Interviewer: Which surface does the binder cover? The target is an Escherichia coli tail fiber assembly protein: VWDIWNGEKWVTDTERQRTAELATARQQRQERVEQAMKSIDLINLKLRAGRSLTPDETAKLNAVLDYIDELNALDISTAPEISWPEAPQSLAG

The starting design is an 89-residue minibinder: SESEEEIAARLKRRLERRIRRAGRNPEELSYFELFLFLNILFNNLGFEDPAFRREYDRLIERVKTDEDYKRNRKAYIELFRRMMERRES

Predicted complex (target, then binder):
Amino acid sequence: VWDIWNGEKWVTDTERQRTAELATARQQRQERVEQAMKSIDLINLKLRAGRSLTPDETAKLNAVLDYIDELNALDISTAPEISWPEAPQSLAG
Amino acid sequence: SESEEEIAARLKRRLERRIRRAGRNPEELSYFELFLFLNILFNNLGFEDPAFRREYDRLIERVKTDEDYKRNRKAYIELFRRMMERRES
Repeated sequence: VWDIWNGEKWVTDTERQRTAELATARQQRQERVEQAMKSIDLINLKLRAGRSLTPDETAKLNAVLDYIDELNALDISTAPEISWPEAPQSLAG
Repeated sequence: SESEEEIAARLKRRLERRIRRAGRNPEELSYFELFLFLNILFNNLGFEDPAFRREYDRLIERVKTDEDYKRNRKAYIELFRRMMERRES
């Protein structure tokens, strides 16, 4: 409950409610980004070892980075009603 | 019908464009993205300057924990920025 006393009556503190909704949206975005990053940990490890990627690995990398870009570009001002981008199939596998 | 080599080249060019775009605002990159893009530049896109490689290797040696990363994040960003500037010249 976000009601505050304004000197005459109790009213909803929409700024506190708004702030909480935006904070939740930012957390949900971060969780999705972190999951996406974990899905390519092995690709990054392979690159760090000085090895070249296969075309399949490169395609997965591009798809995951596209998804992260979509997440980071998302307008979260619509919170709590957010249309989250669909995760690439490679995250599920 | 596109060959495996042609597919790889197309996908590699796409990665290069992405990294070039990110290089415009490297302070907005996560540690994961910085690490990934540096690894791609050195090992997949052929950045071959040994002084930059030695600097990267020294940073990796210093970063063992999340706290090490936080203390060294700025150094990773500046390395990436300087590499992108060198690549653009």

Designer: A mostly helical face, where the target's I40, L47, L61 and L65 form a hydrophobic patch bordered by polar N44 and N62, basic R48, and acidic D66 and D69. The binder's first two helices cover most of it. Every structure and outcome here is a computed prediction, and none is a laboratory measurement.

Interviewer: Is L15I predicted to let the binder engage the target more strongly?

Designer: No, less strongly. The binder's L15, on helix 1, rests against the target's T58, L61 and N62. With isoleucine, no reliable bound arrangement emerges. Branching next to the backbone may suit this spot poorly.

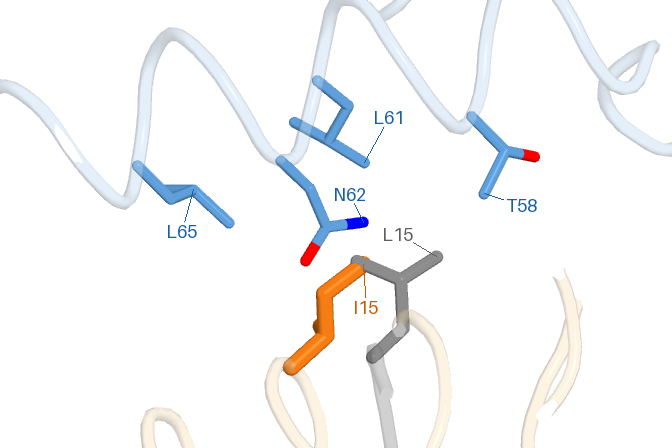
L15I near the target's T58, L61, N62 and L65, with the old side chain gray, the new one orange and target residues blue. In every panel, a dashed line is a polar contact in that particular model; a bond that most other predictions lack is treated as absent in the text.

Interviewer: Should I prioritize R14K with L15A?

Designer: No, predicted binding falls. The binder's R14, also on helix 1, touches the target's N62 and forms a salt bridge with D66. Lysine keeps the charge, while alanine removes most of the neighboring leucine. The variant's placement is uncertain, and neither substitution can be singled out.

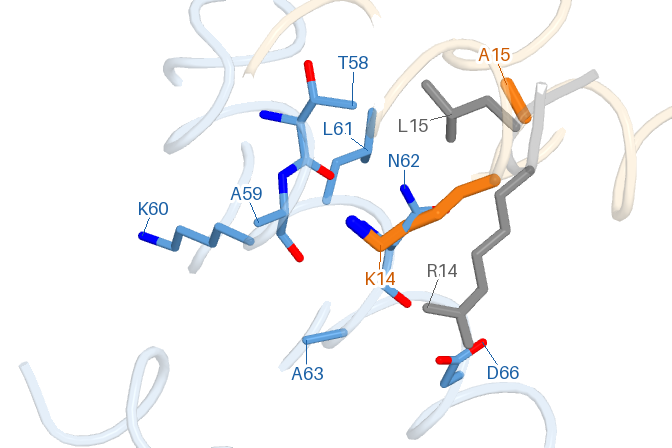
R14K and L15A, laid onto the earlier design's pose, near the target's T58, L61, N62 and D66.

Interviewer: My colleague expects F35Q with L36M to bind more poorly than the parent sequence, our best so far. Do you agree?

Designer: Yes, the prediction agrees. On helix 2, the binder's F35 lies against the target's R48, and L36 against its N44, L61 and L65. Trading a ring and a leucine for more flexible side chains may loosen that packing, though the variant yields no dependable complex to inspect.

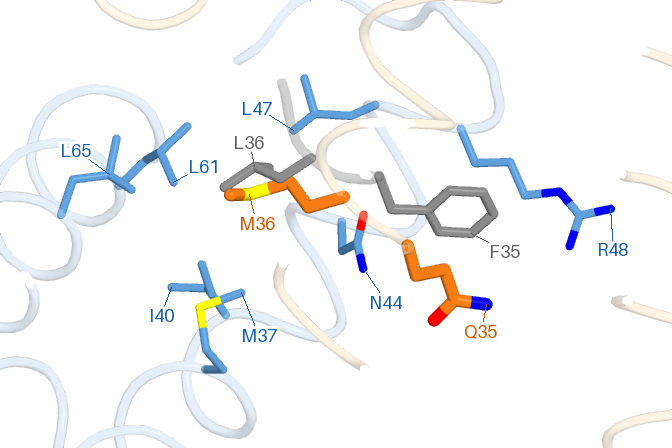
F35Q and L36M near the target's N44, R48, L61 and L65.

Interviewer: Is the target expected to be bound less tightly after F37L?

Designer: Yes, less tightly. The binder's F37, on helix 2, only grazes the target's L65, and the leucine variant has no clear docking position. So faint a contact doesn't explain the loss.

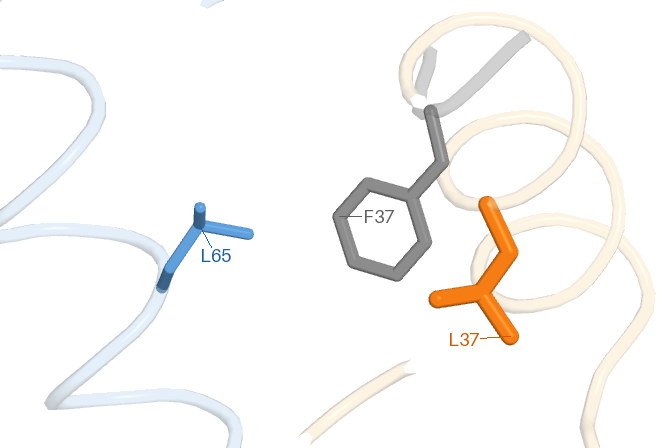
F37L beside the target's L65.

Interviewer: I can only afford improvements. Does R14Y with L36M qualify?

Designer: It doesn't; modelled binding goes down. Tyrosine cannot reproduce arginine's salt bridge to the target's D66, and methionine reshapes a side chain facing the hydrophobic patch. Either could matter, and the bound geometry is again uncertain.

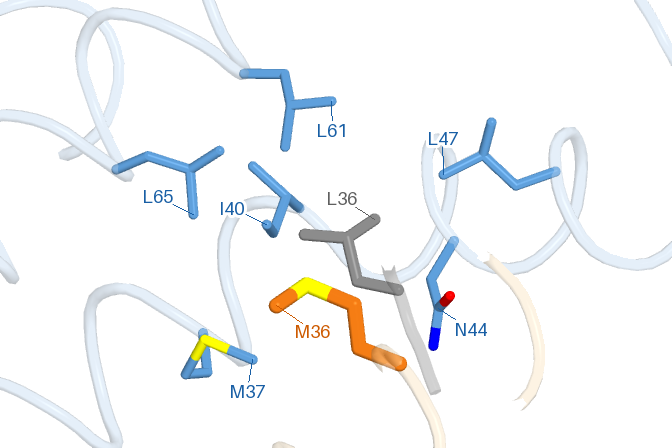
L36M near the target's N44, L47, L61 and L65.

Interviewer: Does the F32K variant hold on as well as before?

Designer: Yes, just as well in the prediction. On helix 2, the binder's phenylalanine touches the target's M37 and I40, while lysine keeps only M37. The ring seems dispensable, but with no gain, the parent sequence stays.

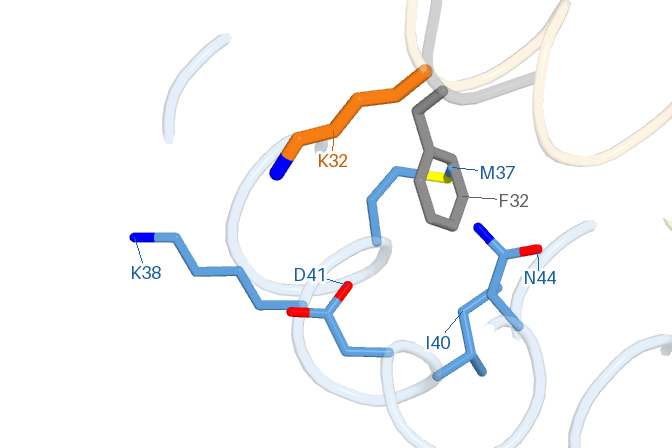
F32K near the target's M37, I40 and D41.

Interviewer: Will E33K let the binder engage more strongly?

Designer: Yes, stronger binding is predicted. The binder's E33, on helix 2, puts a negative charge close to the target's D69. Lysine turns that likely repulsion into a salt bridge. E33K joins the parent sequence.

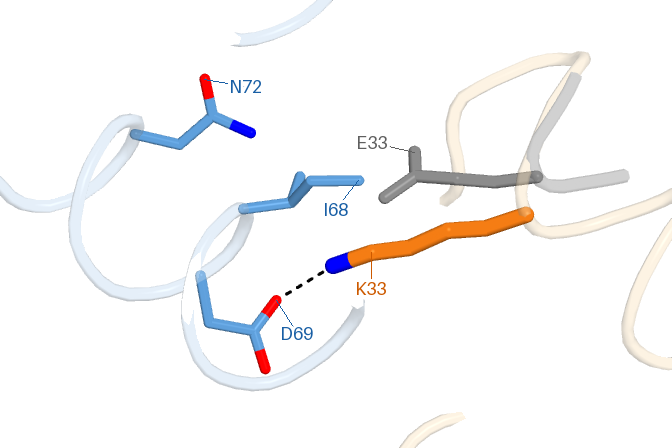
E33K near the target's I68, D69 and N72.

Interviewer: Should L15A alone be a priority?

Designer: No, predicted binding drops sharply. Alanine is too short to replace leucine's packing against the target's T58, L61 and N62, and no convincing complex forms. This parent sequence appears to lean heavily on that leucine.

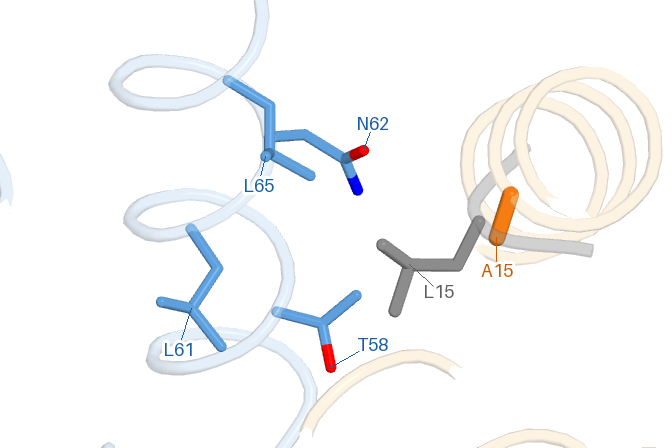
L15A near the target's T58, L61, N62 and L65.

Interviewer: My colleague suspects L15N with D57R binds more poorly. Is that so?

Designer: Yes, far more poorly in the prediction. Asparagine puts a polar group where leucine meets the target's L61. On helix 3, the binder's D57 pairs with the target's R48, which arginine would presumably repel. Without a trustworthy bound structure, I can't divide the blame.

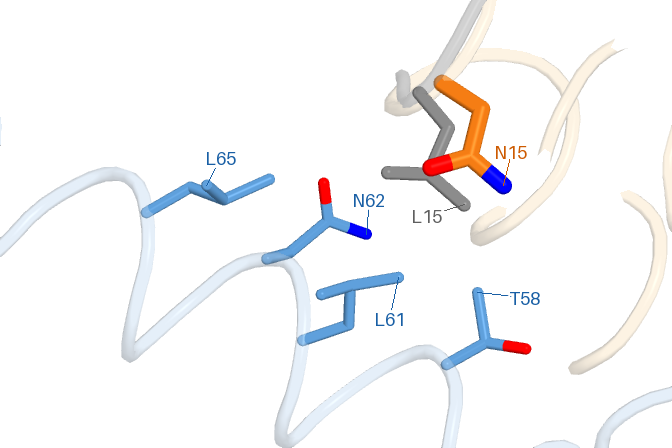
L15N, laid onto the earlier design's pose, near the target's T58, L61, N62 and L65.

Interviewer: Will the target be bound less tightly after L11E with F32K?

Designer: No, more tightly, as modelled. On helix 1, the binder's L11 touches the target's P55, T58 and A59. Glutamate keeps A59 and the backbone hydrogen bond to N62, and adds a second hydrogen bond to N62. K32 again touches M37. The binder's N43 and N44 gain hydrogen bonds to the target's S52 and L53, while some packing elsewhere is lost. Since F32K was neutral earlier, L11E may be the driver, but it isn't tested alone. Both carry forward.

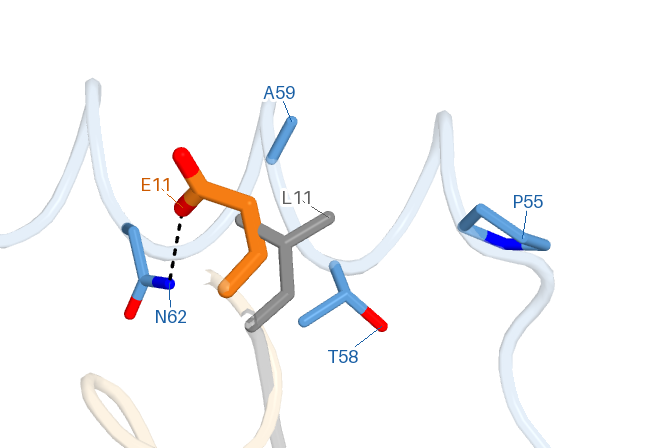
L11E near the target's P55, T58, A59 and N62.

Interviewer: On my budget, does L15F with I40L qualify?

Designer: It doesn't; computed binding declines. The binder's F15 adds the target's N62 to its contacts with T58 and L61. On helix 2, its L40 keeps the target's L47 and also reaches L61. These added contacts don't explain the decline, a reminder that touching more need not mean fitting better.

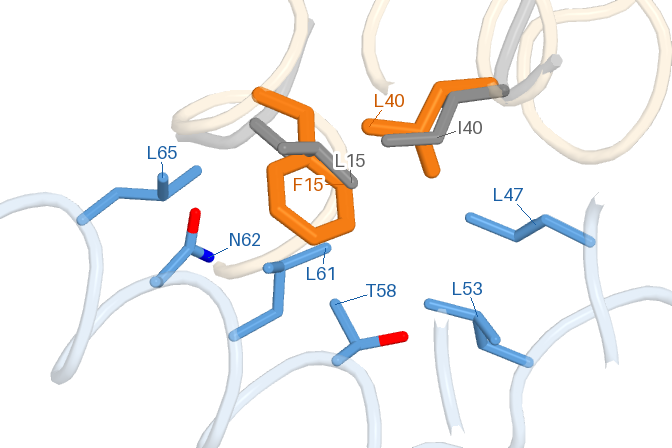
L15F and I40L near the target's L47, T58, L61 and N62.

Interviewer: Does R18K hold on as well as the parent sequence?

Designer: Yes, predicted binding is comparable. The binder's R18, on helix 1, lies against the target's L65 and bridges to D66 and D69. Lysine keeps L65 and D66, loses D69 and picks up N62. Either positive side chain seems adequate, and R18 stays.

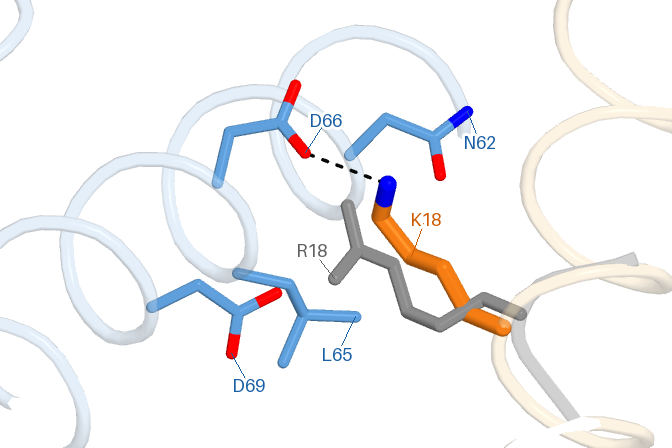
R18K near the target's N62, L65, D66 and D69.

Interviewer: Will L36V give stronger engagement?

Designer: No, the prediction is about the same. In this parent sequence, the binder's L36 only brushes the target's I40, N44, L47 and L61. Valine settles against N44 and L61, so a smaller hydrophobic residue appears to suffice. It isn't adopted.

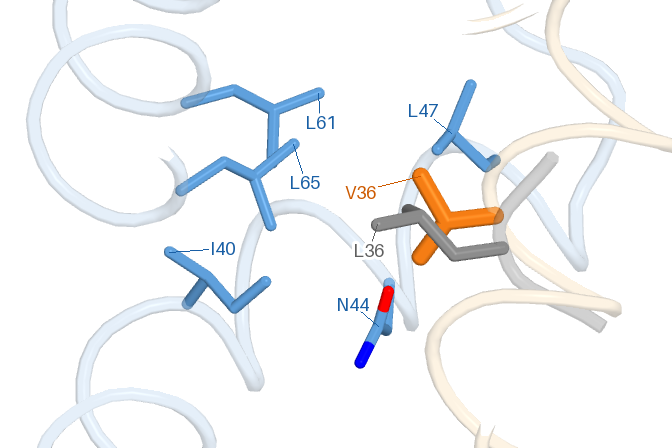
L36V near the target's I40, N44, L47 and L61.

Interviewer: Should I prioritize E11W with R18K?

Designer: No, expected binding falls. Tryptophan adds packing on the target's T58 and N62 but loses glutamate's extra hydrogen bond to N62. The hydrogen bonds to the target's S52 and L53 also vanish, and K18 behaves as before. Because R18K alone is neutral on this parent sequence, E11W is the likely cause.

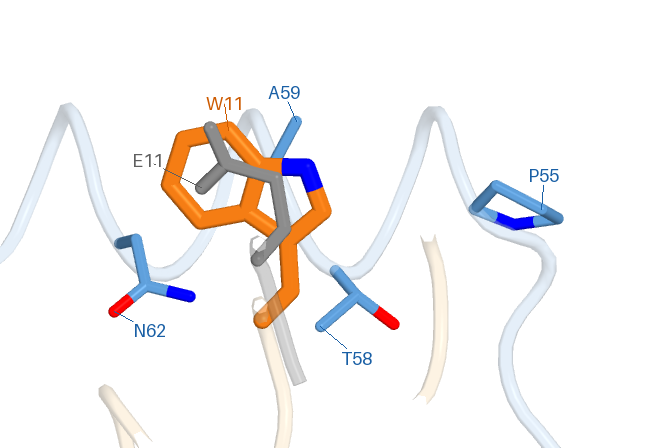
E11W near the target's P55, T58, A59 and N62.

Interviewer: My colleague thinks N44L with Y69E binds more poorly. Your opinion?

Designer: No, it is predicted to bind more strongly. The binder's N44, on helix 2, hydrogen-bonds to the backbone of the target's L53, whereas leucine merely skims L47. Binder position 69, on helix 4, makes no steady contact either way. Elsewhere, the binder's I7, L15 and L36 gain packing on the target's P55, N62 and L65 respectively, although L15 loses T58. The benefit may be an indirect resettling, and neither substitution can take sole credit. Both carry forward.

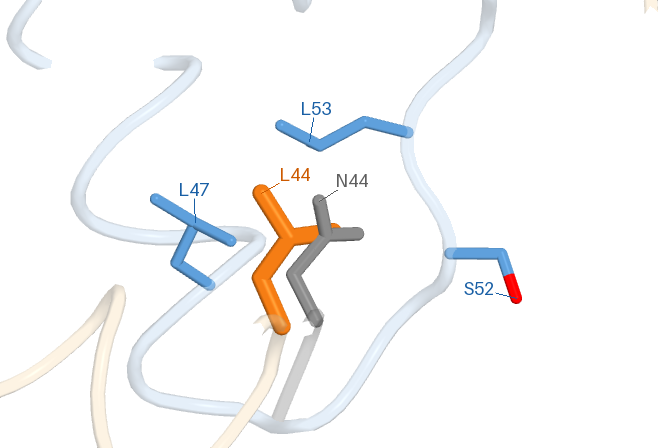
N44L near the target's L47, S52 and L53.

Interviewer: On this parent sequence, is the target bound less tightly after R14K with L15A?

Designer: No, about equally tightly in the prediction. K14 preserves the contact with the target's N62 and the bridge to D66. A15 loses L61 and hardly reaches N62, but the binder's I40 now meets L61, and its K33 meets M37. This pair hurts the starting design, so the improved interface may depend less on L15. The parent sequence is unchanged.

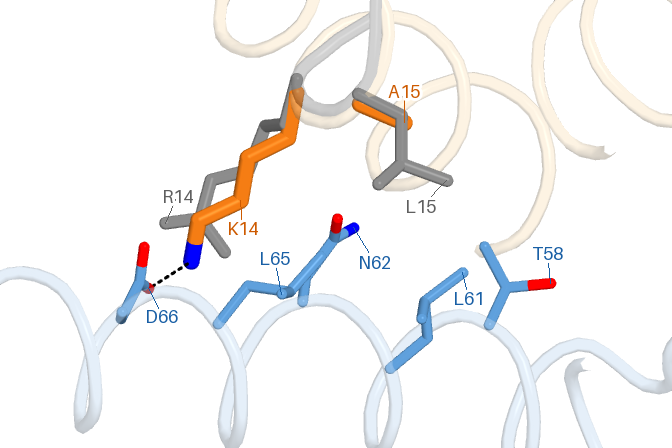
R14K and L15A near the target's L61, N62, L65 and D66.

Interviewer: Which design comes out best overall?

Designer: The one carrying L11E, F32K, E33K, N44L and Y69E, with a confidently modelled interface and far better predicted binding than the start: SESEEEIAAREKRRLERRIRRAGRNPEELSYKKLFLFLNILFNLLGFEDPAFRREYDRLIERVKTDEDEKRNRKAYIELFRRMMERRES

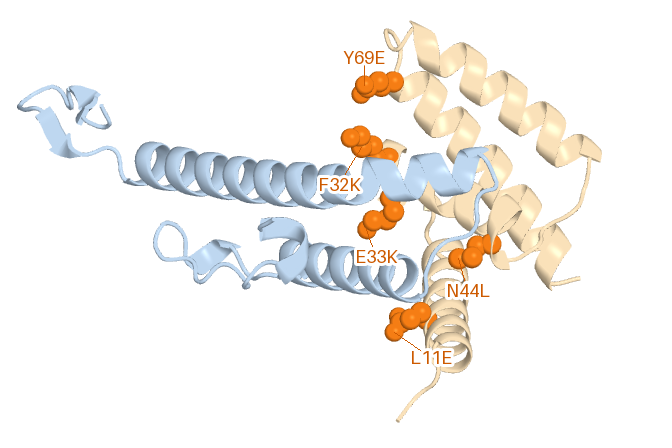
The final complex, with the target pale blue, the binder pale orange and side chains that differ from the start as orange spheres.

Interviewer: So what does this target want from a binder?

Designer: The predictions favor complementary charges around a hydrophobic center. That means positive side chains at binder positions 14, 18 and 33, facing the target's D66 and D69. In the final model, the binder's K32 also pairs with the target's D41, and its D57 with R48.

They favor glutamate at binder position 11, hydrogen-bonding to the target's N62, while the binder's N39 and N43 bond to the target's N44 and L47 backbone. Over the target's L61 and L65, leucine is the safest choice at binder position 15, with leucine or valine at 36 and phenylalanine at 37.

They disfavor a negative charge facing the target's D69, tryptophan at binder position 11, and shrinking the binder's L15 before the rest of the interface is well supported.